A phenylalanine in a surface loop stands out at this site, with a valine and an aspartate following it in the chain. The target is a Rieske 2Fe-2S domain-containing protein from Mucilaginibacter, and the binder is a nanobody. All structures and binding effects here come from computer modelling, not from measurement.

Target: MKGFTQIQGNIFVEPCKDCGERPVVEQQKGLFIVRCPKHDSHYQTKPGFVDINDWNLKNKVHTSLGATDTKPSKEAS

Starting nanobody: QVQLQESGGGVVGPGGSLRLACAFSGRTSGITNVAWFRQTPGEERDFVAAINFQLQLTSYGDFVEGRFTITRDNAKNTVNLQMNFLKPEDTADYYCAAKASYYGRPSIEYWGQGTQVTVSS

Backbone model:
């Protein structure tokens, strides 16, 4: 298993929606995954090309006008 | 739309070299990744090499063993695969593929038509 490659700070990536960590790139047998660095159970892109766009789409929060919905009171902390 | 065209395939003896090119045309501004794959009849495609433009990251399949080099030429809108020390088992159709990213939409993959590499004694 290859180690992780950091994504340079000047490249925009959404933080992991589940833990807030900046994603990393993992290489497996010549295929790439964009993933959370801490948790195997958080979103990972499908193995293949480096797909920062897919990572950003899947980890974006408050993605539309409805993203500021009626449940913020419980999550305000 | 993006169109990909491979070139540079051919017949070469063992130990020889070939240089493949993947030329992009159309709406190329969204391309973030280019890769080469190869396929022999009746088998699944094998990963050969990839380059990510955003991270400037390259990768190679294990069978490459340092013999191939993937490079990008921004001015010519091409990605090239220099193949050295070719072996008969490198005989295959070689395909380039590109992944294009567009804000707010899923990424799109594009594939070329392939170029045949034949390594024969």
């Amino acid at each position: 298993m290859k180690g992780f490659t950091q994504i340079q700070g000047n490249i925009f990536v959404e933080p992991c929606k589940d833990c807030g960590e900046r994603p990393v790139v993992e290489q497996q047998k010549g295929l790439f995954i964009v993933r959370c660095p801490k948790h195997d159970s958080h979103y990972q892109t499908k193995p293949g090309f480096v797909d920062i766009n897919d990572w950003n789409l899947k980890n974006k929060v408050h993605t539309s006008l409805g993203a500021t919905d009626t449940k913020p009171s419980k999550e305000a902390s | 739309q993006v169109q990909l065209q491979e070139s540079g395939g051919g017949v070469v003896g063992p130990g020889g070299s070939l240089r493949l090119a993947c030329a992009f045309s159309g709406r190329t501004s969204g391309i973030t990744n280019v890769a080469w794959f190869r396929q022999t009849p009746g088998e699944e495609r094998d990963f050969v090499a990839a380059i990510n433009f955003q991270l400037q990251l390259t990768s190679y399949g294990d069978f490459v063993e340092g013999r191939f080099t993937i490079t990008r030429d921004n001015a010519k809108n091409t990605v090239n695969l220099q193949m050295n020390f070719l072996k008969p088992e490198d005989t295959a159709d070689y395909y380039c593929a590109a992944k294009a990213s567009y804000y707010g939409r899923p990424s799109i993959e594009y594939w070329g038509q392939g170029t045949q590499v034949t390594v024969s004694s």

Residues are numbered sequentially along each chain, not by an antibody scheme. At the start, the binder's N33, A35, A97, K99 and E109 surround that phenylalanine, target F49. Binder S107 hydrogen-bonds to target D51 and N53, and CDR2 lies against a hydrophobic stretch that includes target F32. Mutations are always in the binder, and each mutant is built on and compared with the working design, the best so far.

## Mutant 1: K99L, Y102R

The predicted binding verdict for K99L with Y102R in CDR3 is a large improvement. L99 gives up the lysine's salt bridge to target D51 but still packs against F49 and D51, and leucine plausibly suits the aromatic ring better. R102 makes a backbone hydrogen bond to target N53, which tyrosine only grazed. Neither mutation is tested alone, and both enter the working design.

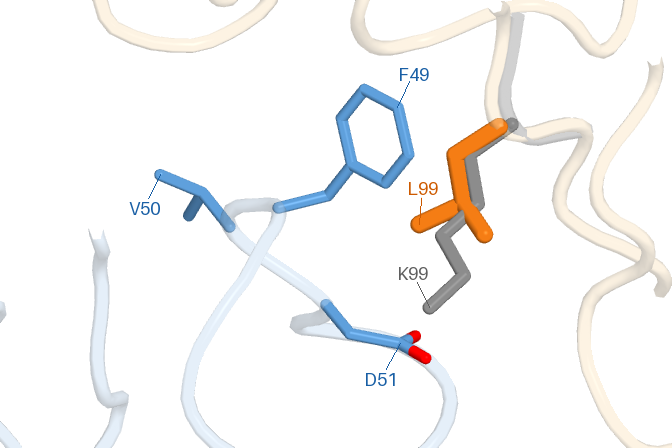
K99L beside target F49, V50 and D51, with the old side chain gray, the new one orange and target residues blue. In every panel, a dashed line is a polar contact in that particular model; the text goes by what most predictions agree on, which may be fewer bonds.

## Mutant 2: G104M, S107R

With G104M and S107R applied in CDR3, predicted binding is greatly reduced. No reliable complex emerges. G104 hardly meets the target, whereas S107 hydrogen-bonds to target D51 and N53, so replacing the serine is the likelier cause.

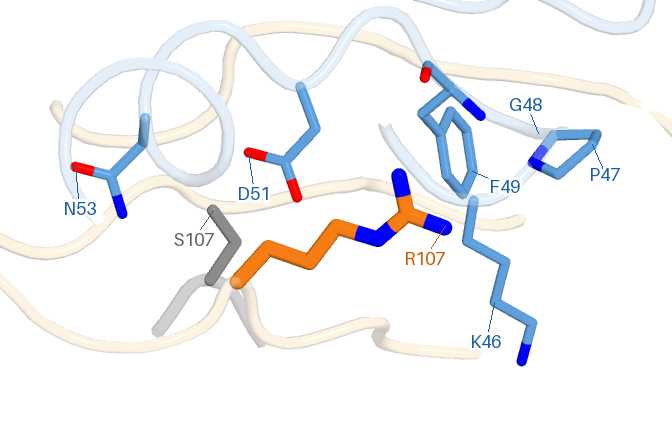
S107R laid onto the earlier design's pose, near target F49, D51 and N53.

## Mutant 3: R102N, S107H

In silico, R102N with S107H should lower affinity sharply. Again the binder finds no convincing position. Both original residues bond to target N53, and a histidine ring may not fit where serine does, but the two effects cannot be separated.

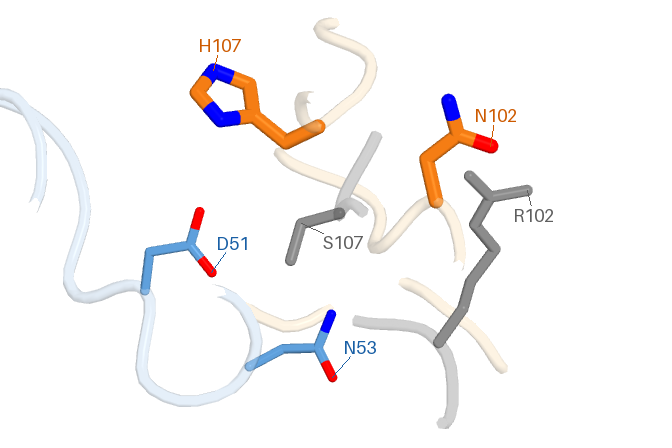
S107H and R102N with target D51 and N53.

## Mutant 4: Y103F

Y103F looks binding-neutral in the prediction. This CDR3 tyrosine only brushes target N53, and phenylalanine makes no lasting contact, so the hydroxyl seems dispensable. The working design stays as it is.

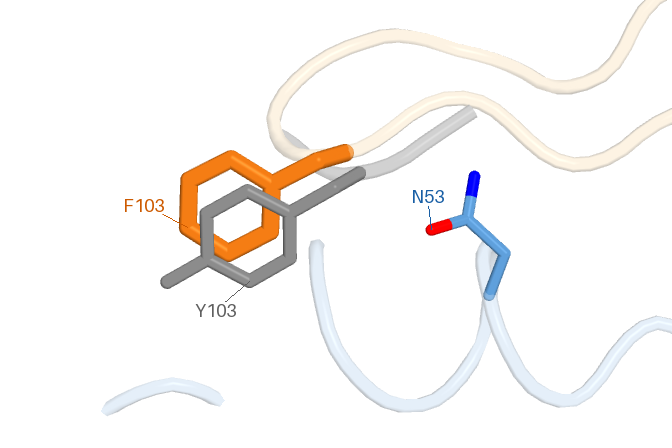
Y103F near target N53.

## Mutant 5: S59H, G104R

For S59H with G104R, the computed verdict is steady binding. In CDR2, H59 packs against target F32, which serine touched only lightly, while R104 stays at the margin by target L57. The added packing brings no net gain, and neither mutation is kept.

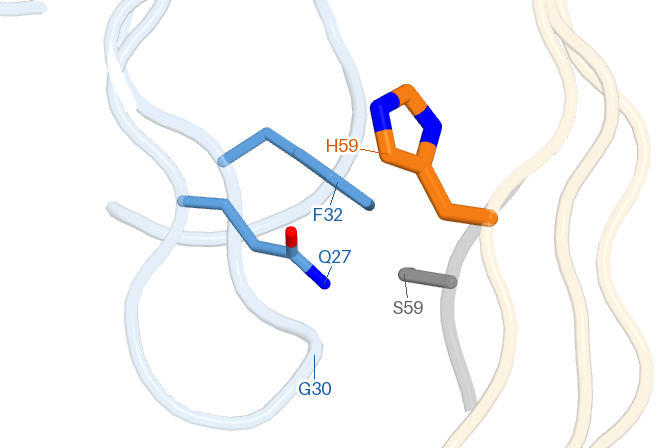
S59H with target Q27, G30 and F32.

## Mutant 6: N33L

With N33L applied in CDR1, binding is expected to fall steeply. Asparagine packs against target F49 and V50 and hydrogen-bonds to the V50 backbone, while the leucine mutant yields no dependable complex. Leucine is similar in size but cannot make that bond, which suggests a polar anchor matters even among hydrophobic neighbours.

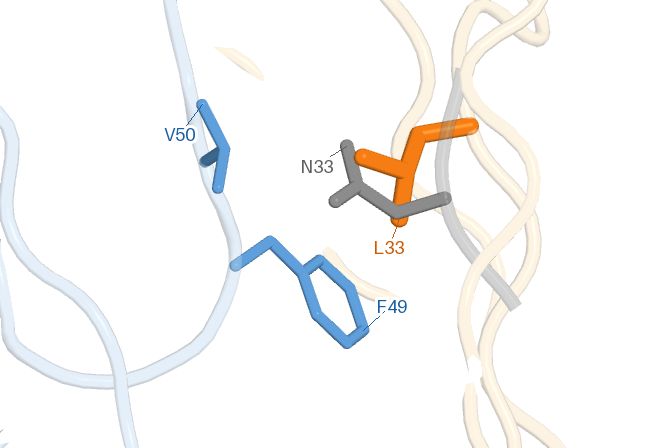
N33L beside target F49 and V50.

## Mutant 7: A35H

In silico, A35H in CDR1 should raise affinity. Alanine packs only against target F49, whereas histidine reaches F32 too, and binder F47 and A50 also settle onto F32. This broader aromatic packing probably outweighs the lost contact between binder N52 and target V50. H35 joins the working design.

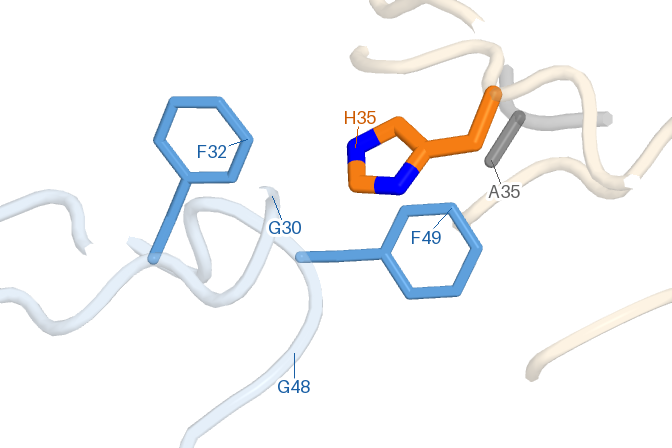
A35H with target F32 and F49.

## Mutant 8: S107K

S107K alone is predicted to hurt binding. Lysine forms a salt bridge with target D51, but the serine's hydrogen bonds to D51 and N53 go, as does the bond from binder R102 to N53. Binder S101 picks up bonds to these same target residues, yet the rearranged network appears a poor substitute.

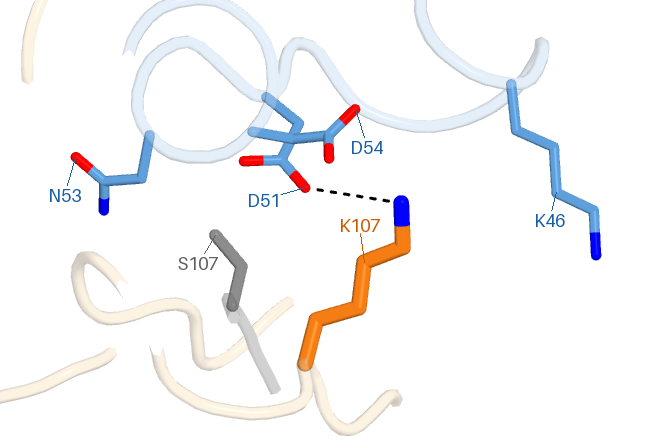
S107K near target D51, N53 and D54.

## Mutant 9: Y103F, G104D

The modelled verdict on Y103F with G104D is no real change. F103 has no persistent contact, and D104 merely skims target L57 and K60. This part of CDR3 seems too peripheral to matter much, and the pair is set aside.

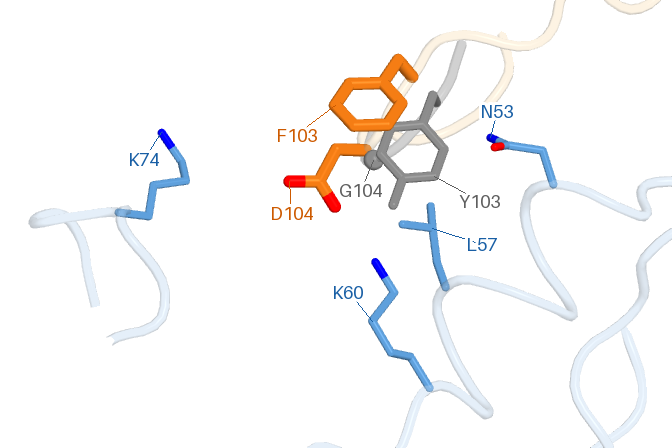
G104D and Y103F near target N53, L57 and K60.

## Mutant 10: T32S, S59D

With T32S and S59D applied, predicted binding is reduced. Binder position 32, in CDR1, grazes target V50 either way. In the working design, S59 now hydrogen-bonds to target Q27 and packs against F32. Aspartate keeps only the packing, so the missing bond may explain the decline.

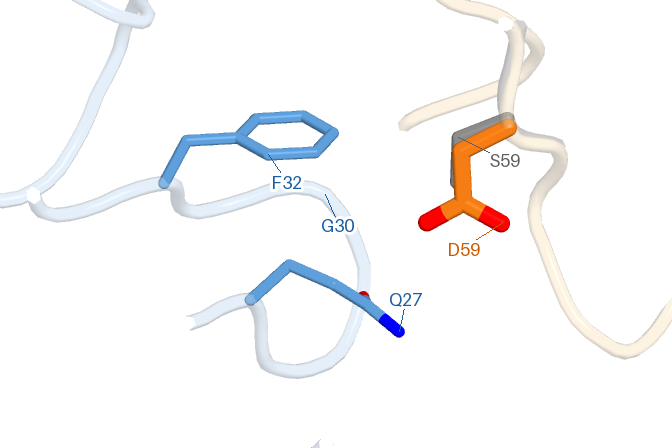
S59D with target Q27, G30 and F32.

## Mutant 11: S59R, S107Q

In silico, S59R with S107Q should lower affinity. R59 trades the hydrogen bond to target Q27 for one to T5. Q107 still bonds to target D51 but not N53, and binder R102 and R105 lose their backbone bonds to N53. New bonds from CDR2 to target V50 and N53 apparently do not compensate.

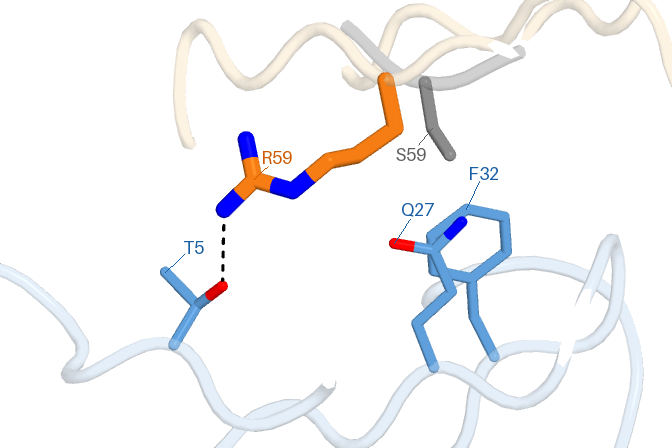
S59R with target T5, Q27 and F32.

## Mutant 12: L57D, S107L

L57D with S107L seems, by computation, to hurt binding badly. No credible complex forms. Leucine cannot reproduce the serine's hydrogen bonds to target D51 and N53. Binder L57, in CDR2, only brushes target T5, though a charge there could add to the damage.

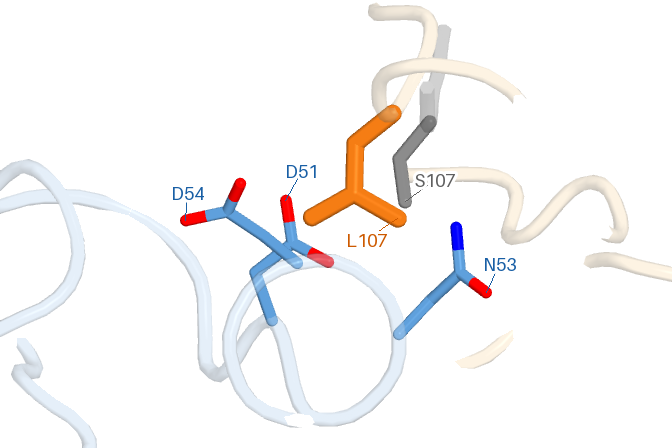
S107L laid onto the earlier design's pose, near target D51, N53 and D54.

## Mutant 13: L55P, S107R

The predicted verdict for L55P with S107R is much weaker binding, with no trustworthy placement of the binder. L55, in CDR2, packs against target I7 and makes a backbone hydrogen bond to Q8, an arrangement proline could distort. S107R also features in mutant 2, so proline need not be responsible.

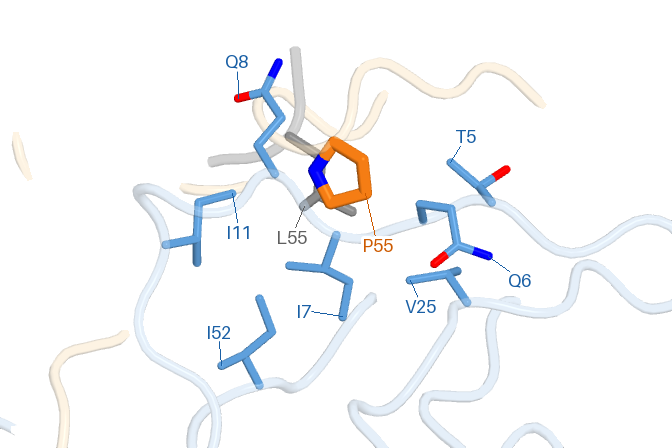
L55P among target I7, Q8, I11 and V25.

## Mutant 14: N33E, G104R

With N33E and G104R applied, modelled binding drops heavily. The contacts do not explain this: E33 retains the packing against target F49 and V50 and the bond to the V50 backbone, and R104 stays marginal. Since mutant 5 tolerates G104R, a partly buried charge at 33 is the more plausible cost.

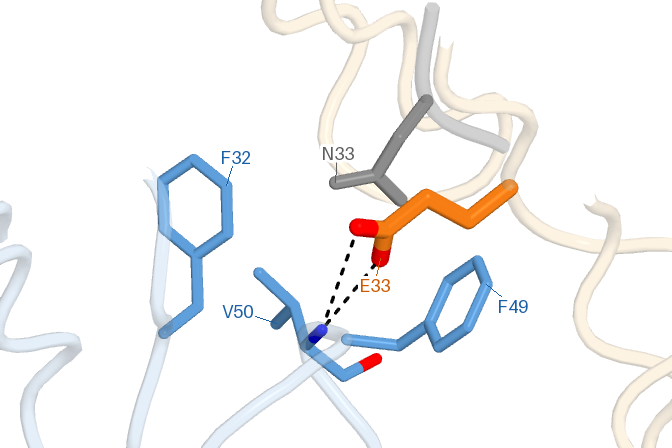
N33E with target F32, F49 and V50.

## Mutant 15: A97H, L99Y

In silico, A97H with L99Y in CDR3 should weaken affinity. Both new rings pack against target F49, and Y99 adds a hydrogen bond to D51. However, binder N33 loses its packing against target V50, and R102 its bond to N53. The extra bulk may displace neighbouring residues.

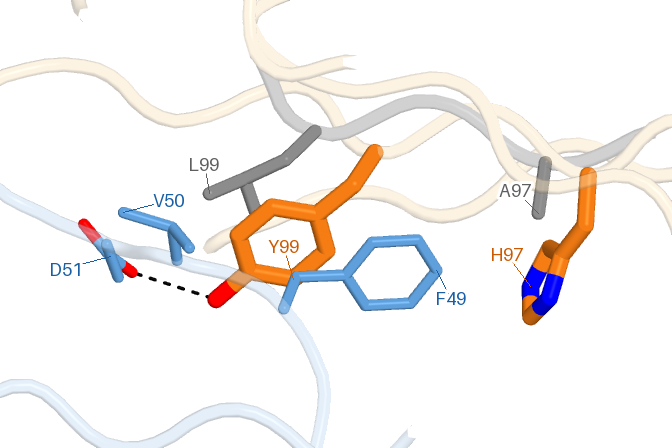
L99Y and A97H with target F49, V50 and D51.

## Mutant 16: H35G, N52A

H35G with N52A is predicted to help binding. Glycine gives up the histidine's packing against target F32 and F49, while A52 in CDR2 packs against V50, which asparagine had come to touch only lightly. Binder A50 shifts from target F32 to F49, binder F47 shifts to L31, and binder Q54 gains I11. Histidine also improves on alanine at 35, so smaller is not simply better, and the pair may instead allow a different fit. Both mutations enter the working design.

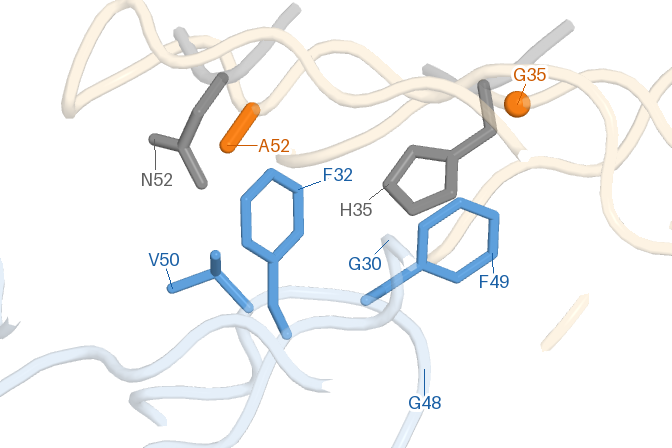
H35G and N52A with target F32, F49 and V50.

## Mutant 17: R102Y, Y103P

For R102Y with Y103P, the computed verdict is roughly unchanged binding, and neither is kept. Position 102 loses its backbone bond to target N53, and P103 remains as peripheral as tyrosine. This hints, without proving it, that K99L supplies most of the gain in mutant 1.

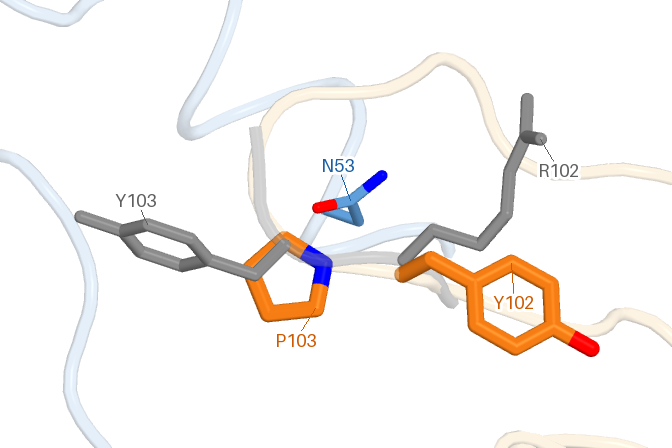
R102Y and Y103P near target N53.

## The resulting design

Mutant 16 is the best overall, differing from the start by A35G, N52A, K99L and Y102R. Its predicted binding is far better than the starting design's, and its interface is modelled with confidence.

Final nanobody: QVQLQESGGGVVGPGGSLRLACAFSGRTSGITNVGWFRQTPGEERDFVAAIAFQLQLTSYGDFVEGRFTITRDNAKNTVNLQMNFLKPEDTADYYCAALASRYGRPSIEYWGQGTQVTVSS

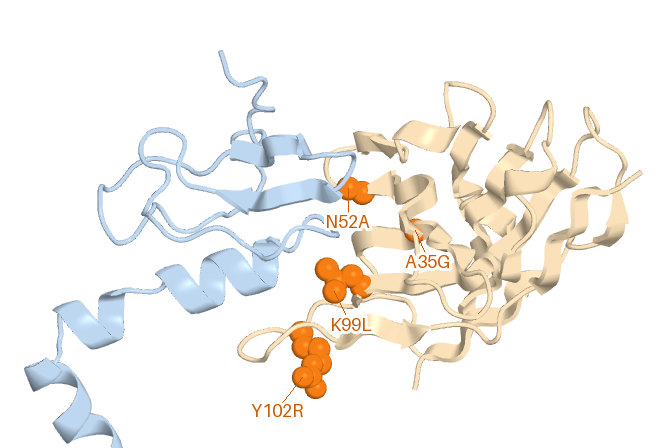
The whole final complex, with the target pale blue, the binder pale orange and side chains that differ from the start as orange spheres.

## What this target wants

The predictions favor a mostly nonpolar cradle for target F49, built from binder F37, A50, A97 and L99, with G35 and A52 paired nearby. They favor asparagine at binder 33, bonded to the target V50 backbone, over leucine or glutamate. Binder L55 and L57 cover the patch around target I11, V25 and F32, while S59 supplies a small hydroxyl near Q27.

At target D51 and N53, they favor serine at binder 107: every mutant replacing it fares worse, even one that gains a salt bridge. Avoid larger side chains there, and avoid rings at both 97 and 99. Binder positions 102 to 104 look comparatively tolerant, with little sign of further gain.